Researcher: The target is Cystatin-13: MARFLQTLLFLVIMVEFVSRRVEAWGSPQIVRPFEDIPKSYVYVQHALWYAMKEYNKASNDLYNFRVVDILKSQEQITDSLEYYLEVNIARTMCKKIAGDNENCLFQQDPKMKKMVFCIFIVSSKPWKFELKMLKKQCKDI

The starting minibinder is: GISEAEREEFDFNLRKYLRSGNPADLERYYDSLSDSERRRFFLELFRERMREADRDPEVRRFFYGED

In silico complex, binder last:
């Protein structure tokens, strides 16, 4: 008789143990990492336009920089749409005081050439026309 | 995967909120969505805004960076 009750208690405990493990596995919010997206997507170009505008505005260089290569483009969806971007940028022949111009030629004089590798993270809330730079990390190359 | 009926209901609600043009309503709707629904929200939002860009300078400036 006592072993019968112990067996039932064990089975009840095992059911509860399994149930708790299942609930724990299904409970946590899944944090989605950044996922690769094609660099040709219009929203990648949009995020880069914003990132380069902010880079050039904050820069102490006399000349505007422009994107040479997009090395990585990723997105993450949180309370906003977040872009992770790795790019090479280079000094152009256009002075910043002349305004933005995407048609500027790159510097050709070896003494004036400068290439920079940058990581940008840009947050977008397009329903309120909001863009924010979450990360800017650049290194001369 | 979702059913076709669920997809159609989502698209109807999304277009309803996009037409309202109220950022607070859109944000509340967005906050109620799952991660996969949020991805579709952004795709449809961008499509609607790009159609508007020729007629609305604020939309054009935001998406193309033009003056």
């Amino acid at each position: 008789m006592a072993r019968f009750l112990q067996t039932l208690l064990f089975l009840v405990i095992m059911v509860e143990f399994v149930s708790r493990r299942v609930e724990a596995w299904g409970s946590p919010q899944i944090v989605r990492p950044f996922e690769d997206i094609p660099k040709s997507y219009v929203y990648v170009q949009h995020a880069l336009w914003y990132a380069m505008k902010e880079y050039n505005k904050a820069s102490n260089d006399l000349y505007n920089f422009r994107v040479v290569d997009i090395l990585k483009s990723q997105e993450q969806i949180t309370d906003s749409l977040e872009y992770y971007l790795e790019v090479n940028i280079a000094r152009t022949m256009c002075k910043k005081i002349a305004g933005d111009n995407e048609n500027c030629l790159f510097q050709q004089d070896p003494k004036m050439k400068k290439m920079v590798f940058c990581i940008f993270i840009v947050s977008s809330k397009p329903w309120k026309f909001e863009l924010k730079m979450l990360k800017k990390q650049c290194k001369d190359i | 995967g979702i059913s076709e009926a669920e997809r159609e209901e989502f698209d109807f609600n999304l277009r309803k909120y996009l037409r309202s043009g109220n950022p607070a309503d859109l944000e509340r709707y967005y906050d109620s969505l799952s991660d996969s629904e949020r991805r579709r929200f952004f795709l449809e939002l961008f499509r609607e805004r790009m159609r508007e860009a020729d007629r609305d300078p604020e939309v054009r400036r935001f998406f193309y960076g033009e003056d």

Modeller: Every complex here is modelled, and the binding outcomes are predicted from those models rather than measured.

Researcher: What does changing the binder's Phe42 to Trp do?

Modeller: Phe42, in helix 3, nestles among target Ile77, Ser80, Leu81, Pro126 and Trp127. Predicted affinity falls sharply. No reliable binding arrangement emerges, perhaps because the larger ring crowds this patch.

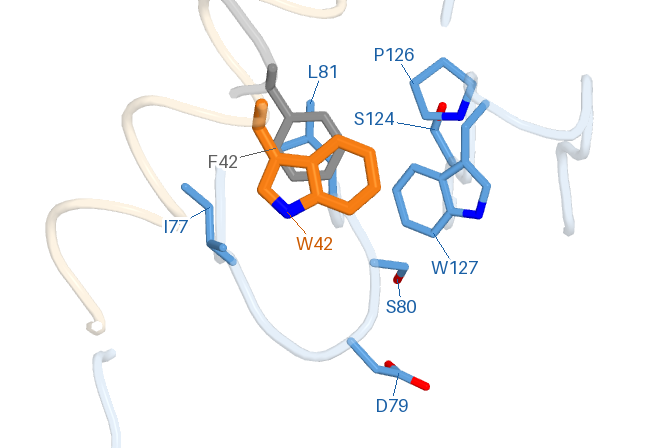
Phe42 to Trp is overlaid on the earlier pose, with the old side chain gray, the new one orange and target residues, including Leu81 and Trp127, blue. Here and below, any dashes link polar atoms that lie close in one sampled model; the text follows the consensus of the predictions, so the two can differ.

Researcher: And Leu45 to Phe with Phe63 to Ala?

Modeller: Leu45, in helix 3, rests on target Pro126 and Trp127, while Phe63, in helix 4, grazes target His46 and Pro126. Computed binding goes far down, and the binder's placement becomes uncertain. Added bulk at 45 or the missing ring at 63 could be responsible.

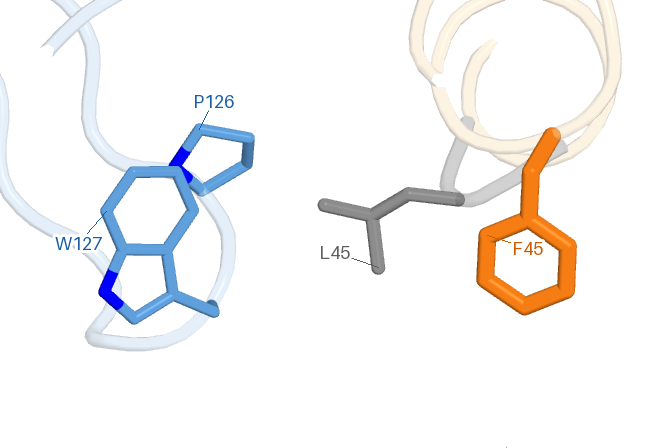
Leu45 to Phe is overlaid on the earlier pose beside target Pro126 and Trp127.

Researcher: What about Phe63 to His alone?

Modeller: This replaces the ring that brushes target His46 and Pro126. Predicted affinity falls steeply, leaving no dependable pose. Such light contacts hardly explain it, though histidine may be too polar here.

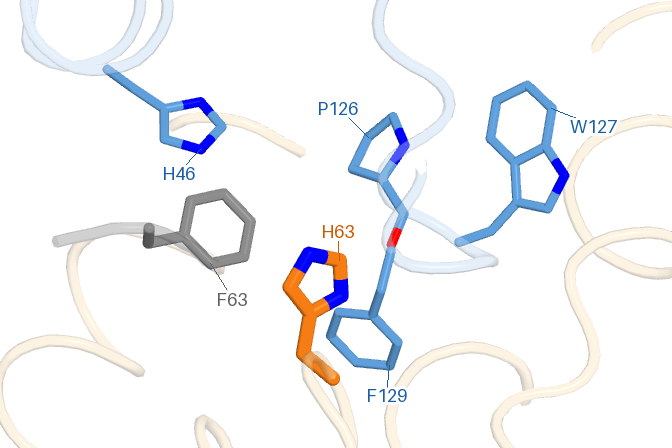
Phe63 to His is laid onto the earlier pose near target His46 and Pro126.

Researcher: Met50 to Tyr?

Modeller: Met50, in helix 3, only just reaches target Val42. Computed binding goes down heavily, with no trustworthy complex. A rigid ring may fit worse than flexible methionine, but the contacts leave that open.

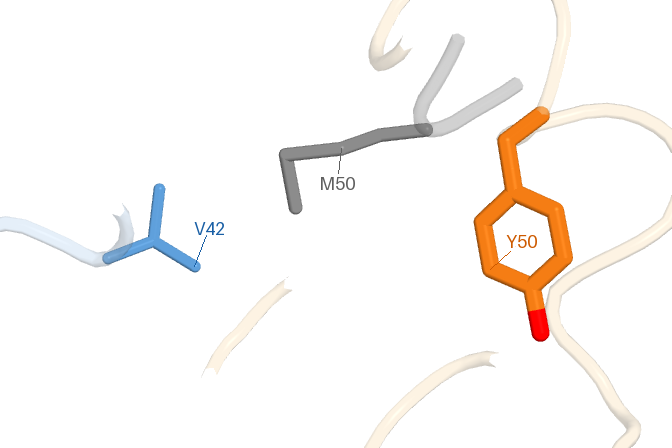
Met50 to Tyr is overlaid on the earlier pose beside target Val42.

Researcher: How does Glu27 to Ile fare?

Modeller: Glu27, in helix 2, forms salt bridges with target Lys125 and Lys128 and leans on Trp127. There is a large fall in predicted affinity, and the pose is unresolved. Losing the negative charge that pairs with both lysines is the likely cause.

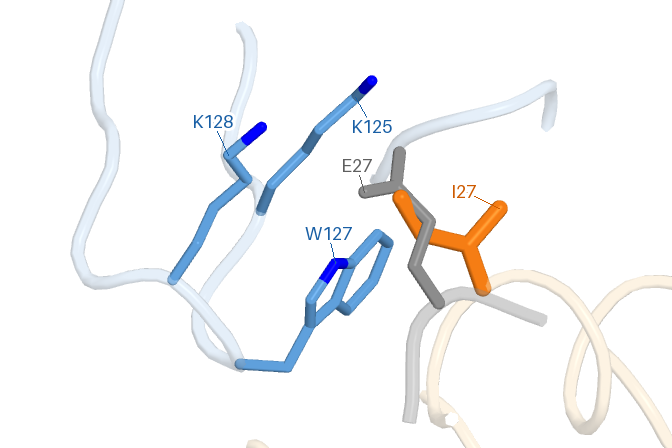
Glu27 to Ile is laid onto the earlier pose near target Lys125, Trp127 and Lys128.

Researcher: Leu43 to Thr?

Modeller: Leu43, in helix 3, has no lasting target contact. Predicted affinity rises, making this the running best. The smaller, more polar threonine merely brushes target Val18, too little to explain the gain.

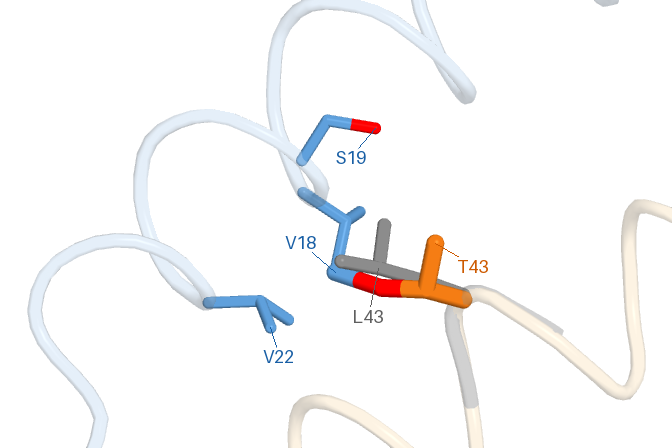
Leu43 to Thr appears near target Val18, with the old binder laid onto the new pose.

Researcher: On that design, what about Phe10 to Trp, Arg39 to His and Phe63 to Trp?

Modeller: The binder's Phe10, in helix 1, has no stable target partner. Arg39, in helix 3, forms salt bridges with target Glu35 and Glu75 and lies against Ile77, and Phe63 now rests on target Pro126. Computed binding goes down sharply, without a reliable pose. Short, mostly neutral histidine probably cannot keep those bridges, but no mutation is isolated.

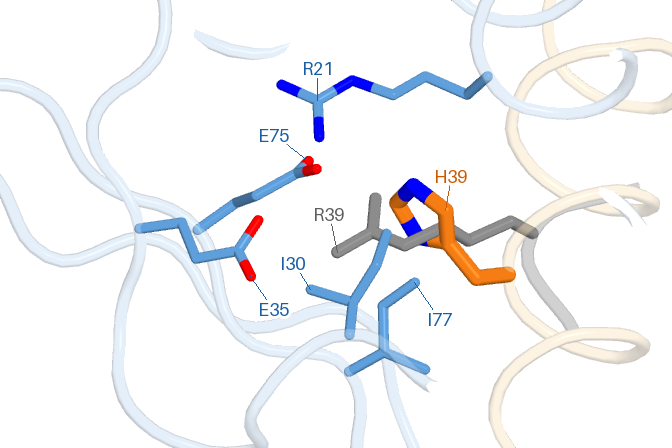
Arg39 to His is overlaid on the earlier pose near target Glu35, Glu75 and Ile77.

Researcher: Phe46 to Lys?

Modeller: The binder's Phe46, in helix 3, sits against target Phe10, Met14, Tyr43 and Leu81. Predicted affinity falls a long way, and no convincing complex forms. Burying a charge among these hydrophobic neighbours is probably costly.

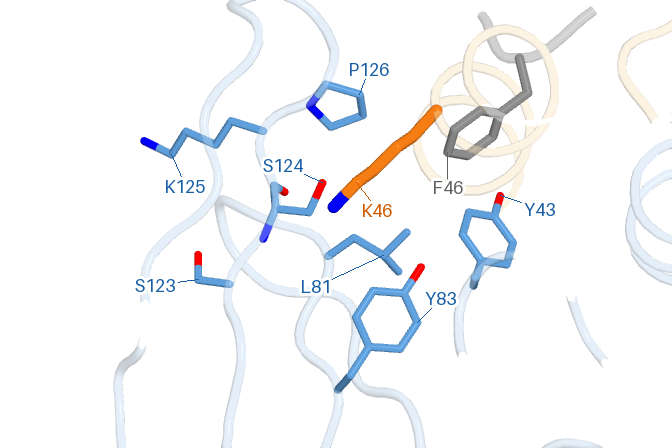
Phe46 to Lys is laid onto the earlier pose near target Tyr43 and Leu81.

Researcher: And Phe46 to Tyr?

Modeller: This adds a hydroxyl to the ring in that same patch. Computed binding is about level, so the running best stays. The pose shifts, with Tyr46 meeting target Tyr43 and Pro126 and hydrogen bonding to Ser124. Binder Arg49 reaches target Phe129, and binder Phe63 reaches target His46. Gained and lost contacts may cancel.

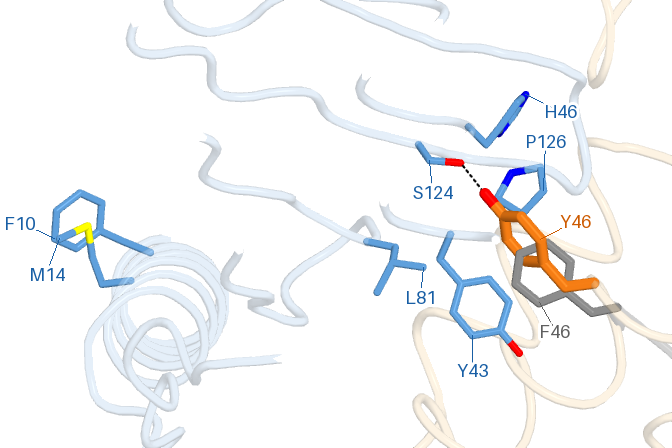
Phe46 to Tyr is shown with target Tyr43, Ser124 and Pro126.

Researcher: What of Phe10 to Trp, Ser36 to Phe and Phe63 to Gln?

Modeller: Neither binder Phe10 nor Ser36, in helix 3, consistently touches the target, while Phe63 meets target Pro126. Predicted affinity falls greatly, and placement is uncertain. That fits a preference for phenylalanine at 63, though the other mutations may contribute.

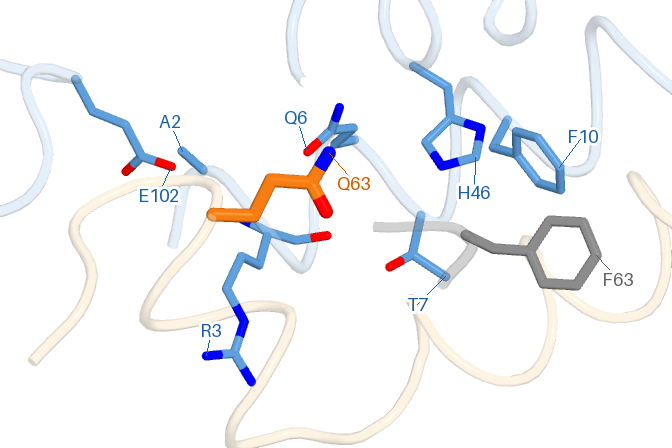
Phe63 to Gln is overlaid on the earlier pose near target Phe10 and His46.

Researcher: Asp35 to Asn?

Modeller: Asp35, in helix 3, lies against target Arg32 in a salt bridge. Computed binding goes up, and the running best takes this mutation. The pose shifts, and Asn35 hydrogen bonds to the backbone of target Ile77. Unlike aspartate, the neutral amide can donate a hydrogen bond, which may favor this placement.

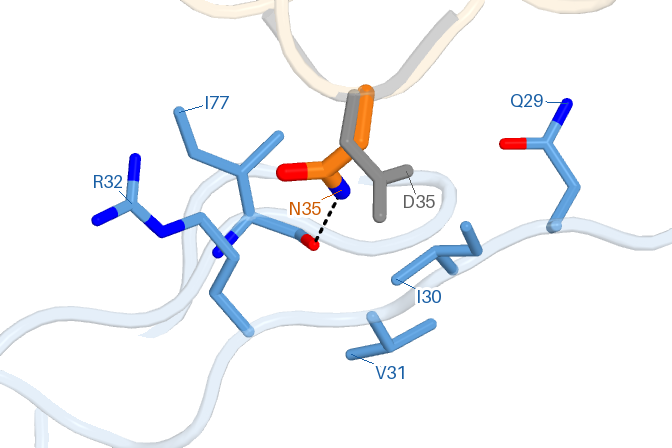
Asp35 to Asn appears near target Arg32 and Ile77, with the old binder laid onto the new pose.

Researcher: Asp31 to Asn together with Phe42 to Thr?

Modeller: Asp31, in helix 2, skims target Arg21 and Gln29, and Phe42 still spans the patch around target Leu81 and Trp127. Predicted affinity rises, and both mutations carry forward. Asn31 grazes target Asp79, while Thr42 keeps only target Leu81, which binder Phe46 loses. Binder Thr43 gains a hydrogen bond to target Tyr43, and binder Arg49 and Phe63 meet target Phe129 and His46, respectively. Less bulk at 42 might let the helix settle, or removing a charge near target Asp79 might ease repulsion; this step cannot separate them.

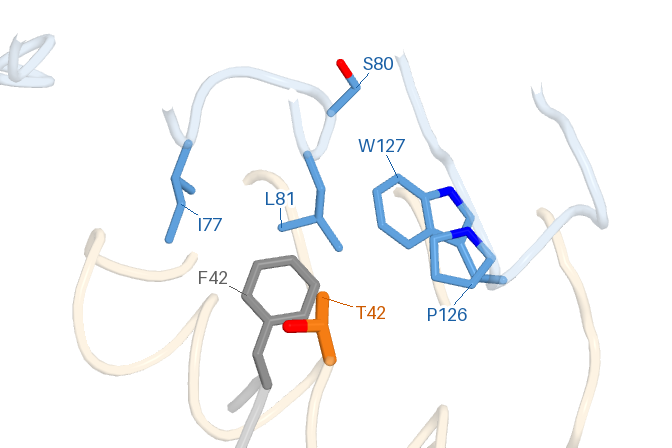
Phe42 to Thr is shown with target Ile77, Leu81 and Trp127.

Researcher: What does Phe46 to Tyr do in this setting?

Modeller: Phe46 now touches target Tyr43, His46 and Pro126. Computed binding barely changes, so the mutation is left out. Tyrosine keeps those partners, adds target Val42 and hydrogen bonds to target His46. That bond may only repay the cost of stripping water from the hydroxyl.

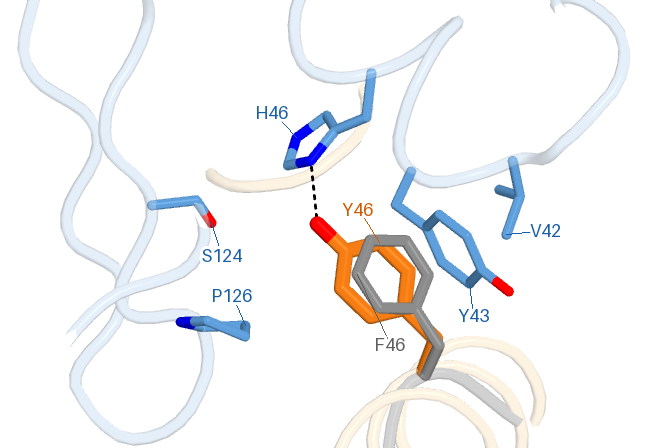
Phe46 to Tyr appears near target Val42 and His46, with the old binder laid onto the new pose.

Researcher: Leu26 to Met?

Modeller: Leu26, in helix 2, leans on target Trp127. Predicted affinity holds roughly steady, and the running best is unchanged. Methionine touches the same ring, as binder Thr42 now does. Either hydrophobic side chain seems adequate at 26.

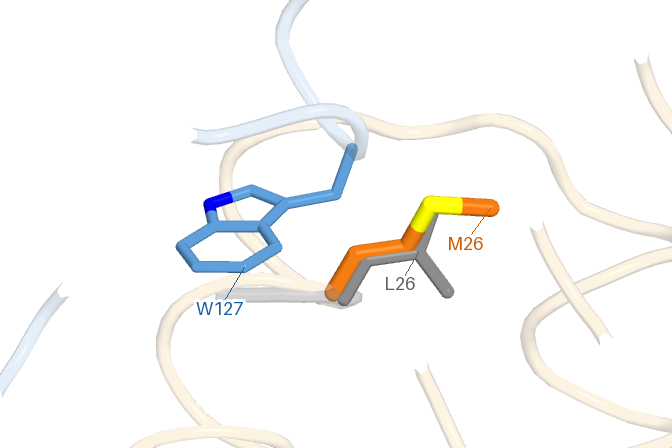
Leu26 to Met is shown beside target Trp127.

Researcher: And Leu26 to Met combined with Phe46 to Tyr?

Modeller: The old residues sit on target Trp127 and on Tyr43, His46 and Pro126, respectively. Computed binding stays much the same, and neither is kept. Each new side chain repeats its solo contacts, with no sign of cooperation.

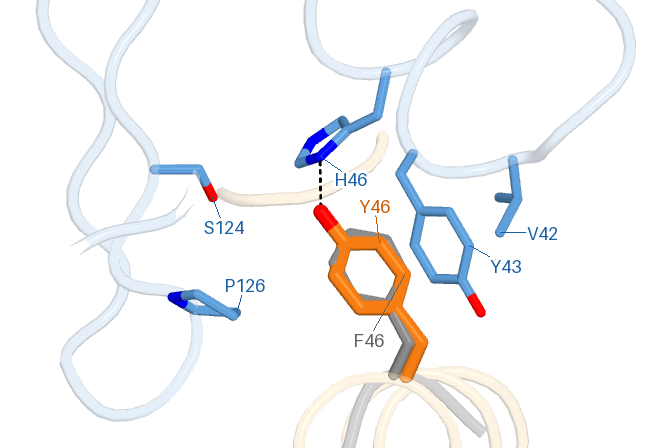
Phe46 to Tyr is shown with target Val42, Tyr43, His46 and Pro126.

Researcher: Asp54 to Glu?

Modeller: Asp54, in helix 3, makes no persistent target contact. Predicted affinity falls. Glutamate makes none either, but the hydrogen bond to target Tyr43 passes from binder Thr43 to the backbone of Thr42. The effect seems indirect, and its cause is unclear.

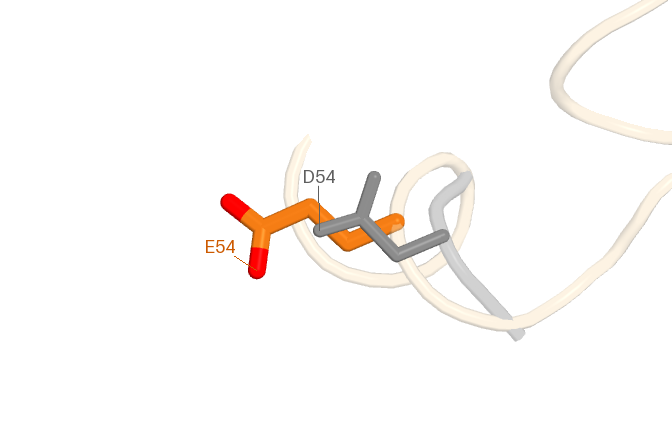
Asp54 to Glu is shown with no target residue close enough to draw.

Researcher: Pro23 to Ser with Glu27 to Thr?

Modeller: Pro23, in helix 2, rests on target Lys128, and Glu27 pairs with target Lys125 and Lys128. Computed binding goes down. Serine only skims target Trp127 and Lys128, while threonine hydrogen bonds to Trp127. The lost salt bridges probably matter, though looser packing at 23 may too.

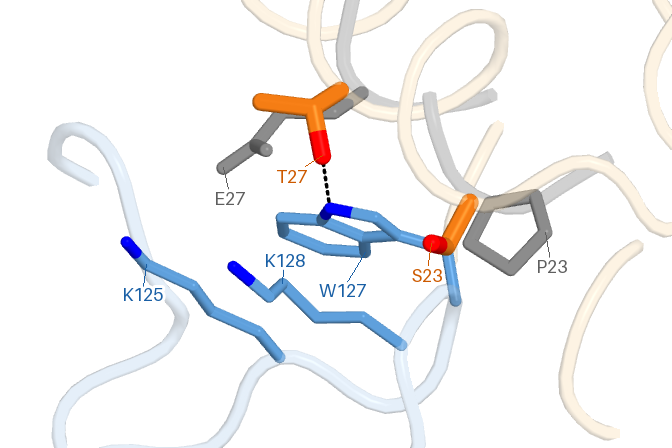
Glu27 to Thr and Pro23 to Ser are shown with target Lys125, Trp127 and Lys128.

Researcher: How about Glu27 to Asp, Asn31 to Asp and Phe46 to Tyr?

Modeller: Glu27 holds those two lysines, Asn31 grazes target Asp79, and Phe46 meets target Tyr43, His46 and Pro126. The step brings a fall in predicted affinity. Asp27 hydrogen bonds to target Trp127 and touches Lys128, but forms neither salt bridge. Asp31 has no regular partner, Tyr46 hydrogen bonds to target His46, and binder Thr42 gains target Tyr43. Aspartate may be too short at 27, although the charge restored at 31 could contribute.

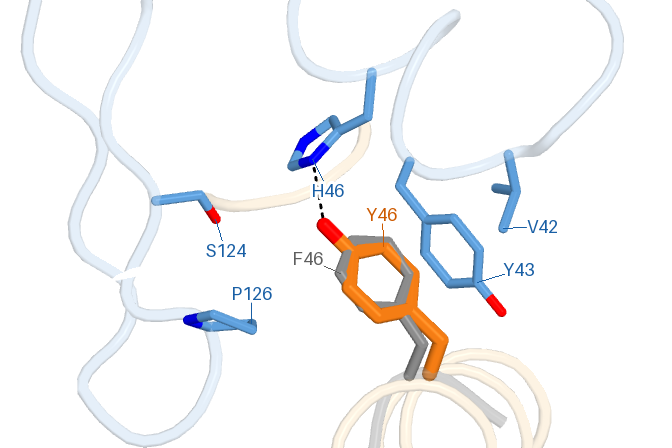
Phe46 to Tyr appears beside target Val42, Tyr43 and His46.

Researcher: Thr43 to Leu, Phe46 to Tyr and Tyr64 to Leu?

Modeller: Thr43 hydrogen bonds to target Tyr43, Phe46 has the same three partners, and Tyr64, in helix 4, brushes target Trp49. Computed binding goes up, and all three enter the running best. Leu43 just grazes target Tyr43, Leu64 has no lasting contact, and Tyr46 again adds target Val42 and the hydrogen bond to His46. Binder Phe63 trades target His46 for Pro126 and Phe129, while binder Arg49 leaves Phe129. Helix 4 may sit better, but since Tyr46 alone is neutral and the others are not isolated, the credit is unclear.

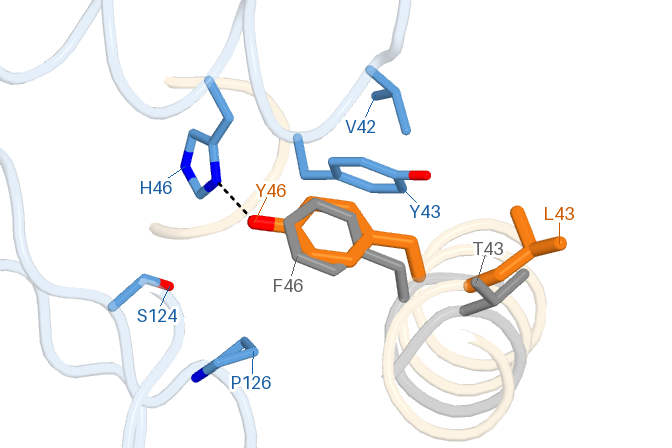
Phe46 to Tyr and Thr43 to Leu are shown with target Val42, Tyr43 and His46.

Researcher: Which design is best overall?

Modeller: That one, with predicted affinity far above the start and a confidently modelled interface. It carries Asp31 to Asn, Asp35 to Asn, Phe42 to Thr, Phe46 to Tyr and Tyr64 to Leu, with Leu43 restored.

Its sequence is: GISEAEREEFDFNLRKYLRSGNPADLERYYNSLSNSERRRFTLELYRERMREADRDPEVRRFFLGED

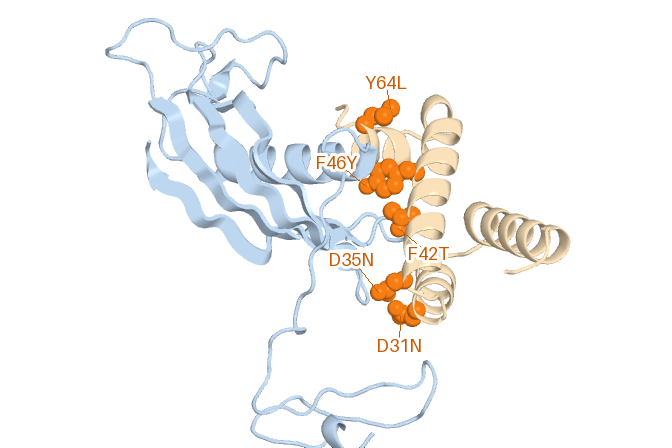
The final complex shows the target in pale blue and the binder in pale orange, with side chains that differ from the start as orange spheres.

Researcher: What does this target want from a binder?

Modeller: The predictions favor hydrophobic cover for the target loop bearing Pro126, Trp127 and Phe129, supplied by binder Leu26, Tyr30, Phe41, Leu45, Val59, Phe62 and Phe63. They also favor long charged side chains, with Glu27 facing target Lys125 and Lys128, and Arg39 facing target Glu35 and Glu75. Binder Tyr30 and Arg38 add hydrogen bonds to the backbone of target Thr78.

On the binder, they prefer neutral Asn at 35 and small Thr at 42 paired with Asn31, and accept Phe or Tyr at 46 and Leu or Met at 26. They disfavor Trp at 42, Lys at 46, Tyr at 50, Glu at 54, and the replacements tried for Glu27 and Phe63. An extra hydrogen bond alone need not raise predicted affinity.